The target is an HTH asnC-type domain-containing protein from Bacteroidota.

Target sequence: MKTGQGISAVLDTVDVQILNHLQQDGKLSVRELAKKIGLSTTPIHERLRRLESSGIIDHYAAVLNTNHLGQFIIFFVYITLKEHGTHQGGLFIERIRSFPEVVEFHVIGGEHDMMIKVIVPDMASYRKFFVEKLGEVPNVARLQSVIVLDTLKRESRIPL

Starting minibinder sequence: MEEILKEYAERVEENAGDIEEINKIVNEFLKVAIEKGFKKQKVADGLAELMLIGYSYLIELIKTGELDLRNKFEALQFEIDGDFLRSKN

Co-folded model of the target and the binder:
């Protein structure tokens, strides 16, 4: 039984190649992966099954290009909480997690306690989210909202 | 409120392309509106409007190349007390 292994210890060079190819094109077949890596399909298939069953590959999803869907408004909100107790923290977390517009939610260190990334499709949605939804969130002492003016790089890939 | 918001919106438009000045105008609006005792919802609505006006002009200037953010590292932003947003509860 394997013990004490980190993520790097469970991934060899071929595993990393499979993951890197799939992170760029999740629809690659076993045959296409085998060709790109220079192995037969059997070891690629076996490795792919292990990477999926172990949860290293969490799921497959389409990545959308918002440039083709119109001008979405992306903004960050940095939040300082009034109280850091578990009850008030829990209420804050649950409310924020319920908003579909919130696509990232992180506990951070430094000047603020948390940050969220919000994506809305238009200006009316921006006003509604800011005024109506954020206004209902308990336990907020202060917030800072920063609107993204230009996205110079967007990458969903984890560099391995 | 409408007269004040119109004044500040015009100032944002007149300073399109100057992120630092837009932020100052938005912050001044917030202070003045609070001092005059306007309802918190109206202040929040006005704040959002000024930010979107500034955003719209800045986006256009960036797309046309008239503004190059690589030469200025300024964020279009504001900061507000959370209690102010929750006044509708």
């Amino acid at each position: 039984m394997k013990t004490g292994q980190g993520i790097s210890a469970v991934l060899d060079t071929v595993d990393v190649q499979i993951l890197n190819h799939l992170q760029q094109d999740g629809k690659l077949s076993v045959r296409e992966l085998a060709k790109k890596i220079g192995l037969s399909t059997t070891p690629i298939h076996e490795r792919l099954r292990r990477l999926e069953s172990s949860g290293i590959i969490d799921h497959y999803a389409a990545v959308l290009n918002t440039n083709h869907l119109g001008q979405f408004i992306i903004f960050f909100v940095y939040i300082t909480l009034k109280e850091h107790g578990t009850h008030q923290g829990g209420l804050f977390i649950e409310r924020i997690r319920s908003f579909p517009e919130v696509v990232e939610f992180h506990v951070i260190g430094g000047e603020h306690d948390m940050m969220i990334k919000v994506i809305v499709p238009d200006m009316a949605s921006y006003r509604k989210f800011f005024v109506e939804k954020l206004g209902e969130v308990p336990n907020v002492a202060r917030l800072q909202s920063v609107i993204v003016l230009d996205t110079l790089k967007r990458e969903s890939r984890i560099p391995l | 409120m409408e007269e004040i918001l119109k004044e500040y919106a015009e100032r944002v438009e007149e300073n399109a392309g100057d992120i630092e000045e837009i932020n100052k105008i938005v912050n001044e609006f917030l202070k003045v509106a609070i001092e005059k005792g306007f309802k918190k919802q109206k202040v929040a609505d006005g704040l959002a409007e000024l930010m979107l006006i500034g955003y719209s002009y800045l986006i256009e200037l960036i797309k046309t190349g008239e503004l190059d953010l690589r030469n200025k590292f300024e964020a279009l932003q504001f900061e507000i007390d959370g209690d102010f947003l929750r006044s509708k509860n």

Every structure and outcome here comes from computational prediction, and none has been measured.

## Mutant 1

Determine whether binding rises after A48→F in the starting binder.

Prediction: Yes, it rises sharply. In the binder's third helix, A48 touches only target R127, whereas F48 also reaches M123, Y126 and F130. The larger hydrophobic side chain probably fills space that alanine leaves empty. Elsewhere, binder K40 gains a salt bridge to target E136 and binder Q41 a hydrogen bond to R127. Binder L85 shifts from target L143 to G135, and binder Y55 loses its hydrogen bond to target Q71. This mutant becomes the current lead.

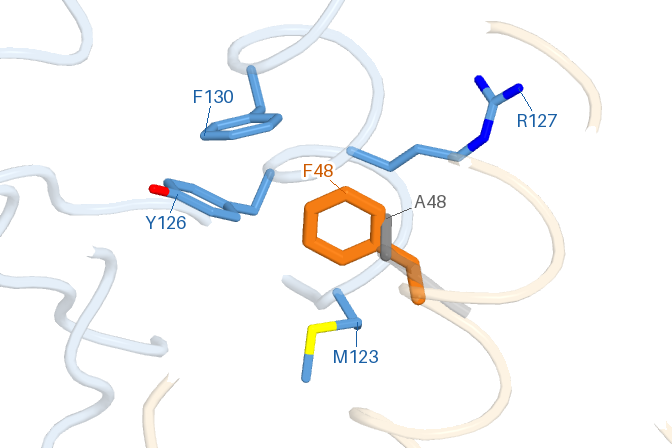
A48→F beside target M123, Y126, R127 and F130, with the old side chain gray, the new one orange and target residues blue. The close-ups each come from a single predicted structure, whose polar contacts are dashed; the text follows the consensus of the predictions, so the two can differ.

## Mutant 2

Does the L58→D mutant represent an improvement in binding to the target?

Prediction: No, a large regression. L58, in the third helix, rests against target L149. With aspartate there, the binder cannot be placed reliably, plausibly because a charge is costly to bury against leucine.

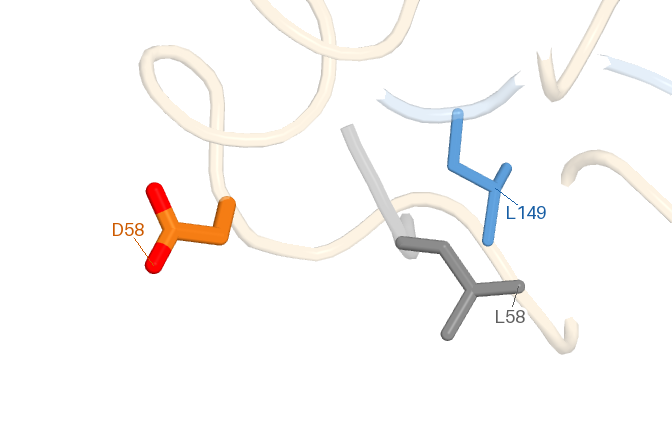
L58→D near target L149, with the mutant superimposed on the earlier design's pose.

## Mutant 3

Were the binder to carry L76→V/F78→P, how would it fare relative to the current lead?

Prediction: Likely far worse. Binder loop residue L76 contacts target I147 and L149, strand residue F78 contacts target F130 and S145, and their backbones hydrogen-bond to I147 and S145 respectively. The mutant yields no dependable complex. Proline lacks an amide hydrogen and may break the strand pairing, though the two mutations are not tested separately.

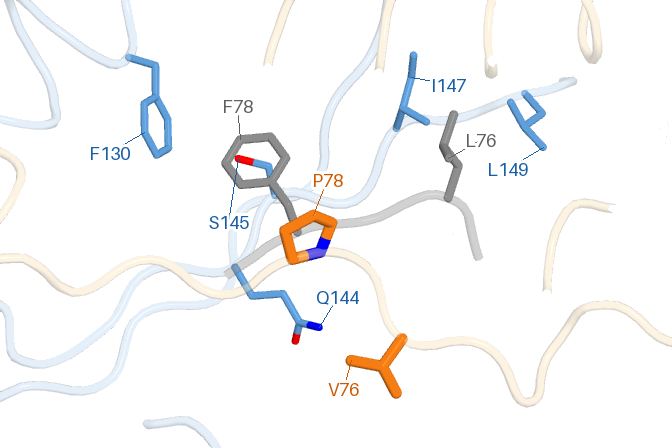
L76→V/F78→P with target F130, Q144, S145, I147 and L149.

## Mutant 4

Determine whether binding rises after I59→L.

Prediction: No, it stays about flat. Either side chain at this third-helix position touches target L149, suggesting that the contact tolerates a change in branching. Binder K40 loses its salt bridge to target E136 without evident cost. The current lead keeps I59.

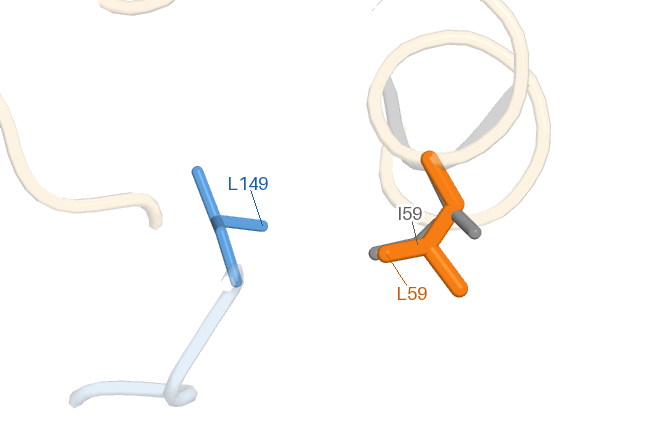
I59→L beside target L149.

## Mutant 5

Does Q77→T represent an improvement in binding?

Prediction: No; binding is neither clearly better nor worse. On the binder's strand, threonine preserves glutamine's hydrogen bond to target Q144 and its contact with V146. It adds a hydrogen bond to the backbone of target S145, but no clear benefit follows, and the mutation is not kept.

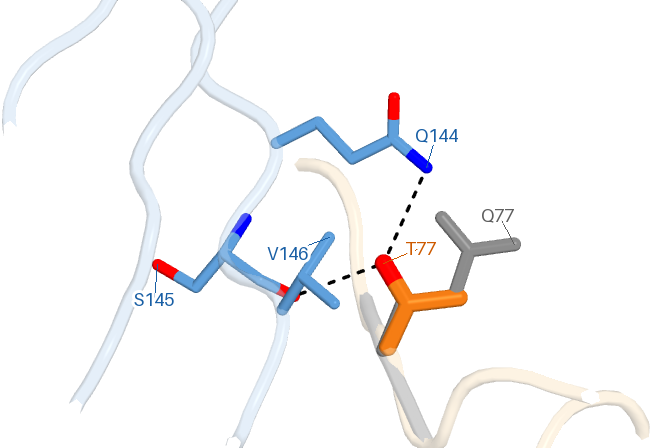
Q77→T with target Q144, S145 and V146.

## Mutant 6

Were the binder to carry F78→A, how would it compare with the current lead?

Prediction: Likely far worse. Alanine retains the backbone hydrogen bond to target S145 but gives up the ring's packing against F130 and S145, so strand pairing alone appears insufficient. Binder K40, Q41 and Y55 also lose contacts with target E136, R127 and M123 respectively, while binder I62 picks up target D150.

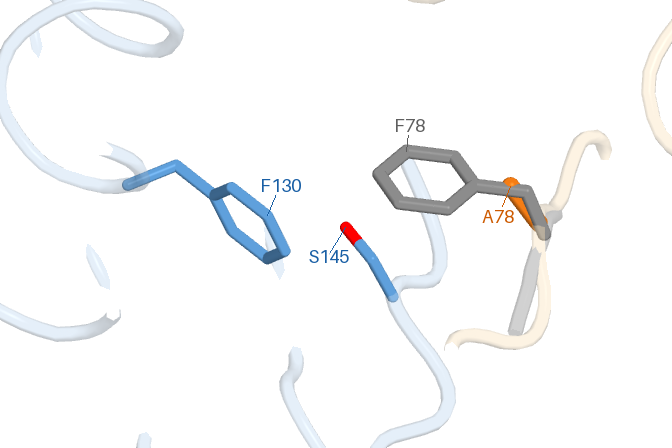
F78→A beside target F130 and S145.

## Mutant 7

Determine whether binding rises after M51→R.

Prediction: No, it falls steeply. In the current lead, M51 extends from the third helix to target M123. The arginine mutant has no trustworthy bound arrangement to inspect, but a reasonable inference is that this nonpolar patch accommodates a charge poorly.

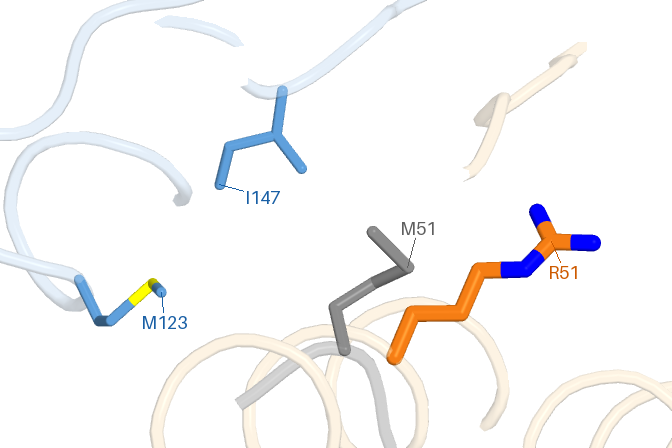
M51→R near target M123 and I147.

## Mutant 8

Does the F78→M/I80→L mutant improve binding to the target?

Prediction: No, it is a large regression. Both original strand residues press against target F130, with F78 backbone-paired to target S145 and I80 to L143. Although the replacements remain hydrophobic, the model finds no convincing way to seat the binder. Side-chain shape may matter here, but neither mutation can be blamed individually.

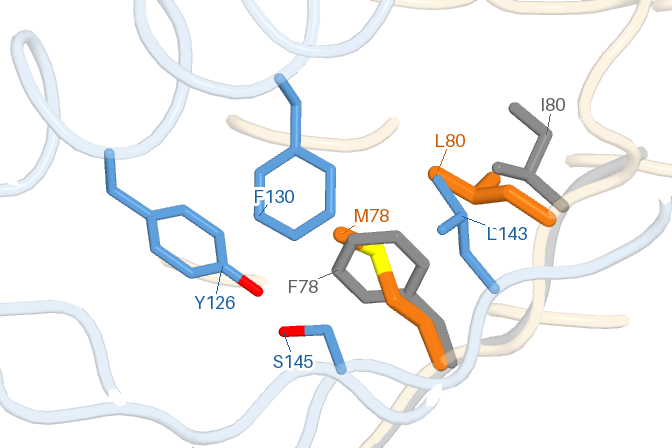
F78→M/I80→L with target Y126, F130, L143 and S145.

## Mutant 9

How would a binder carrying L76→T fare relative to the current lead?

Prediction: Likely worse. L76 pairs with the backbone of target I147 and touches I147 and L149; T76 instead contacts and hydrogen-bonds to target Q144. The interface rearranges: binder Y55 leaves target I73 and M123, and binder L58 leaves L149. New contacts from binder I19, I62 and Q77 do not appear to compensate. Leucine may help hold the loop in register in a way the smaller, polar threonine cannot.

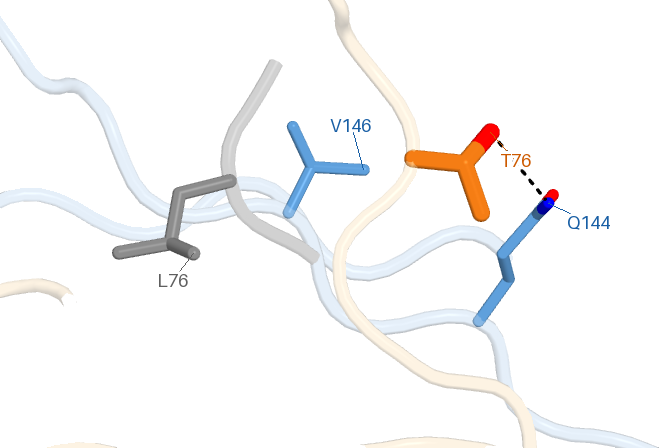
L76→T near target Q144 and V146, with the old binder superimposed on the new pose.

## Mutant 10

Determine whether binding rises after F48→M.

Prediction: No, it stays roughly level. Methionine keeps the contacts with target M123, Y126 and R127 but misses F130, while binder M51 moves from target M123 to I147. Together with the alanine comparison, this suggests that position 48 needs hydrophobic bulk more than an aromatic ring. F48 stays in the current lead.

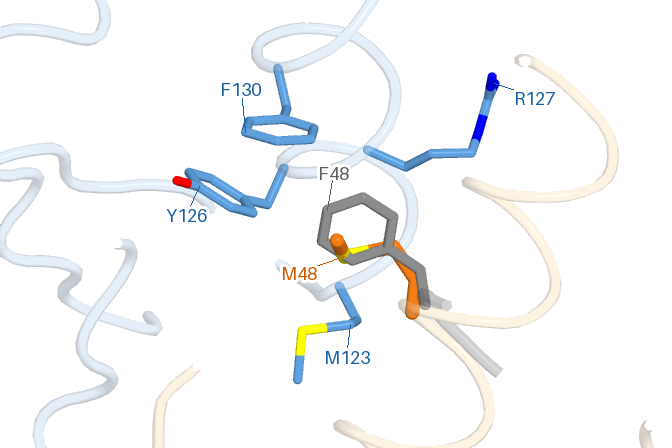
F48→M with target M123, Y126, R127 and F130.

## Mutant 11

Does Y55→M represent an improvement in binding?

Prediction: No, a regression. From the third helix, Y55 spans target I73, M123, I147 and L149. Methionine retains all but L149, and the salt bridge from binder K40 to target E136 also disappears. The broad ring probably covers this hydrophobic surface better than a flexible chain does.

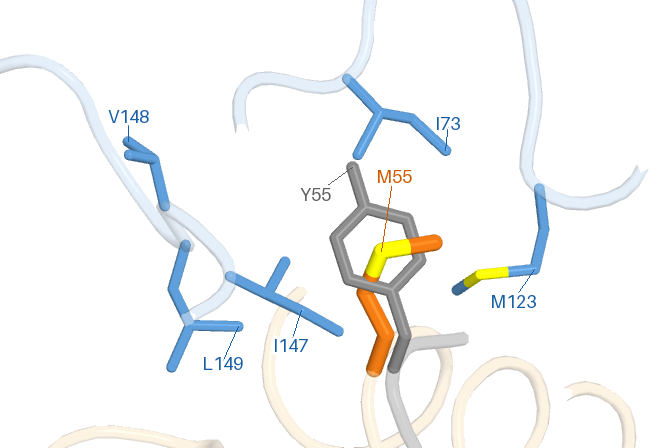
Y55→M with target I73, M123, I147, V148 and L149.

## Mutant 12

Were the binder to carry G82→A, how would it fare against the target?

Prediction: Likely better than the current lead. In the binder's fourth helix, G82 makes only a backbone hydrogen bond to target A141. Alanine keeps it and adds packing against target V140 and A141. The methyl group may both fill a small gap and steady the helix. The current lead now carries A48→F/G82→A.

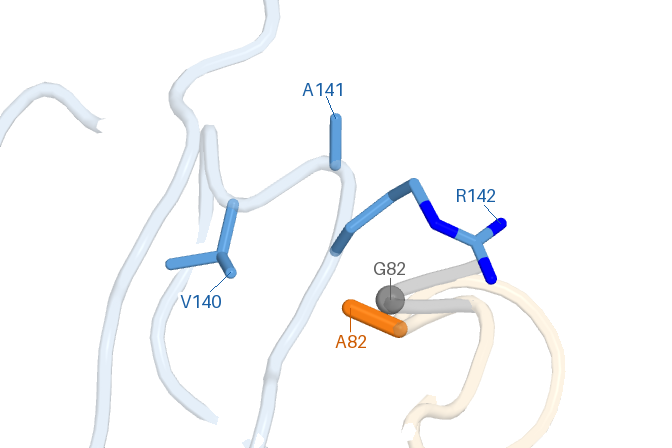
G82→A beside target V140, A141 and R142.

## Mutant 13

Determine whether binding rises after Y55→Q/E79→I.

Prediction: No, it falls. Q55 keeps only target I147, losing I73, M123 and L149, and binder I59 also parts from L149. On the binder's strand, I79 touches target R142 and Q144 but cannot form glutamate's salt bridge to R142. Reduced hydrophobic coverage, the missing charge pair, or both could be responsible.

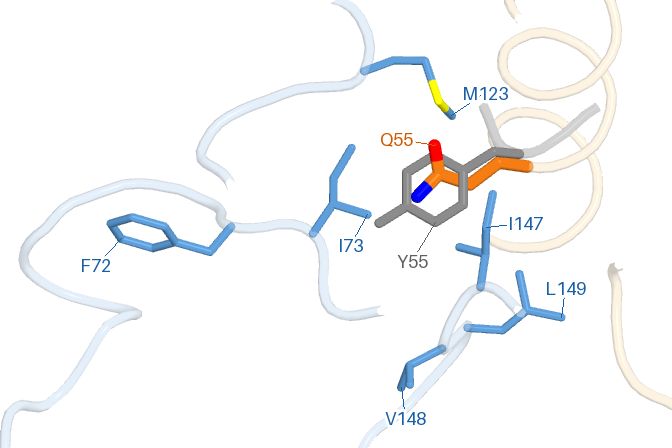
Y55→Q with target F72, I73, M123, I147, V148 and L149.

## Mutant 14

Does the E79→Y mutant improve binding to the target?

Prediction: No, it is a regression. Tyrosine maintains the contact with target Q144 and adds a hydrogen bond to it, but the salt bridge to R142 is gone. The neutral bond seems a poor substitute for a negative charge facing arginine.

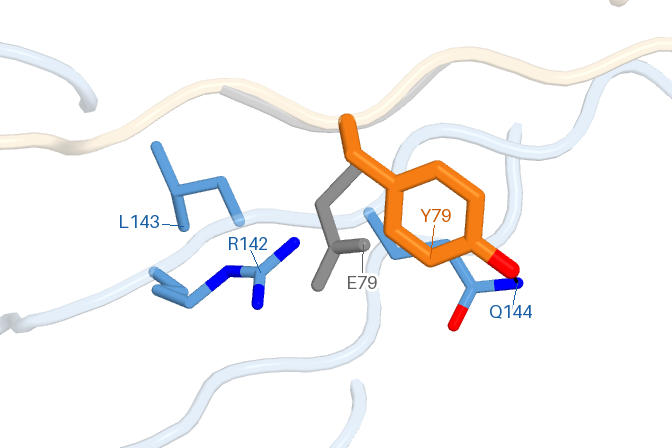
E79→Y beside target R142, L143 and Q144.

## Mutant 15

Were the binder to carry A44→M/Q77→Y, how would it compare with the current lead?

Prediction: Likely better. In the third helix, A44 only grazes target R127 and V131, whereas M44 settles against F130 and V131. On the strand, Y77 trades the hydrogen bond to target Q144 for packing and still touches V146. Binder K40, Q41 and L76 lose contacts with target E136, R127 and L149 respectively. Added nonpolar contact may outweigh those losses, though neither mutation can be credited alone. Both join the current lead.

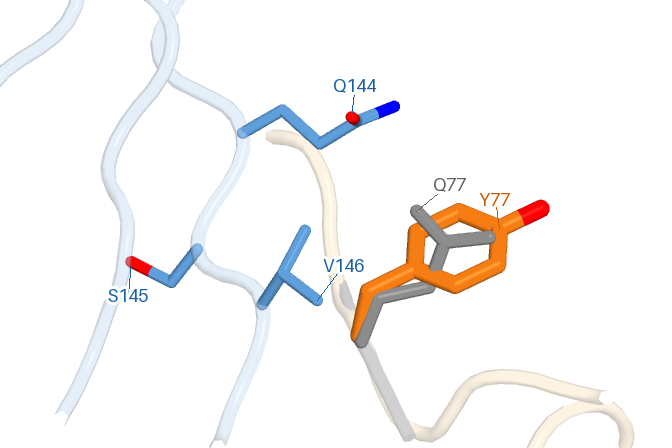
Q77→Y with target Q144, S145 and V146.

## Mutant 16

Determine whether binding rises after I80→V.

Prediction: No, it stays about flat. Valine preserves both the contact with target F130 and the backbone hydrogen bond to L143. Like isoleucine, it is β-branched and suits a strand, which may explain the tolerance. The current lead retains I80.

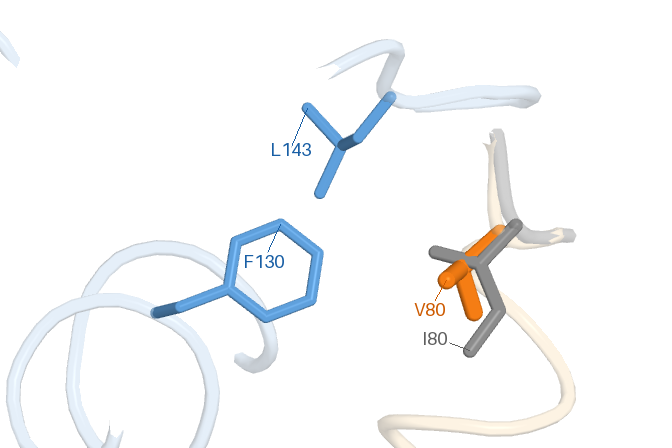
I80→V beside target F130 and L143.

## What the predictions favor

The best design is mutant 15, which carries A44→M/A48→F/Q77→Y/G82→A. Its interface is confidently modelled, and it is predicted to bind far better than the starting binder.

Final sequence: MEEILKEYAERVEENAGDIEEINKIVNEFLKVAIEKGFKKQKVMDGLFELMLIGYSYLIELIKTGELDLRNKFEALYFEIDADFLRSKN

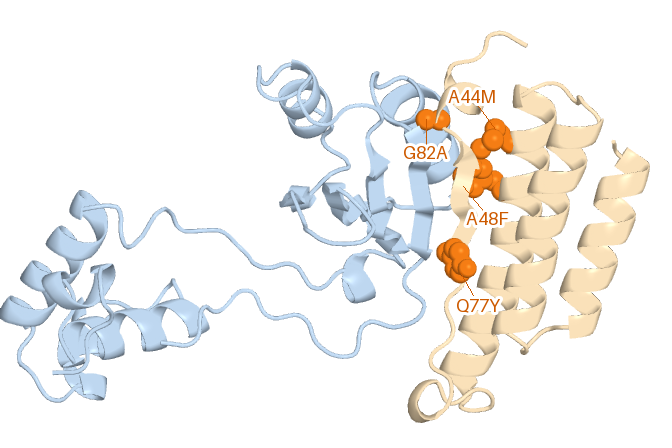
The final complex, with the target pale blue, the binder pale orange and side chains that differ from the start as orange spheres.

The predictions favor a hydrophobic face on the binder's third helix. Position 48 does well with phenylalanine or methionine against target M123, Y126 and R127, and tyrosine is preferred over methionine at 55. Nonpolar residues at binder 51, 58 and 59 cover target M123 and L149.

They also favor backbone pairing with the target's strand from A141 to I147, supported by well-fitted binder side chains: leucine at 76, phenylalanine at 78, glutamate at 79 opposite target R142, isoleucine or valine at 80, and alanine at 82. Position 77 accepts varied side chains, and the predicted gain from binder M44 and Y77 is shown only for the pair.

The changes to avoid, according to these predictions, are a charge at binder 51 or 58, a small polar residue at 76, loss of the ring at 55 or 78, loss of the negative charge at 79, and probably proline within the pairing strand.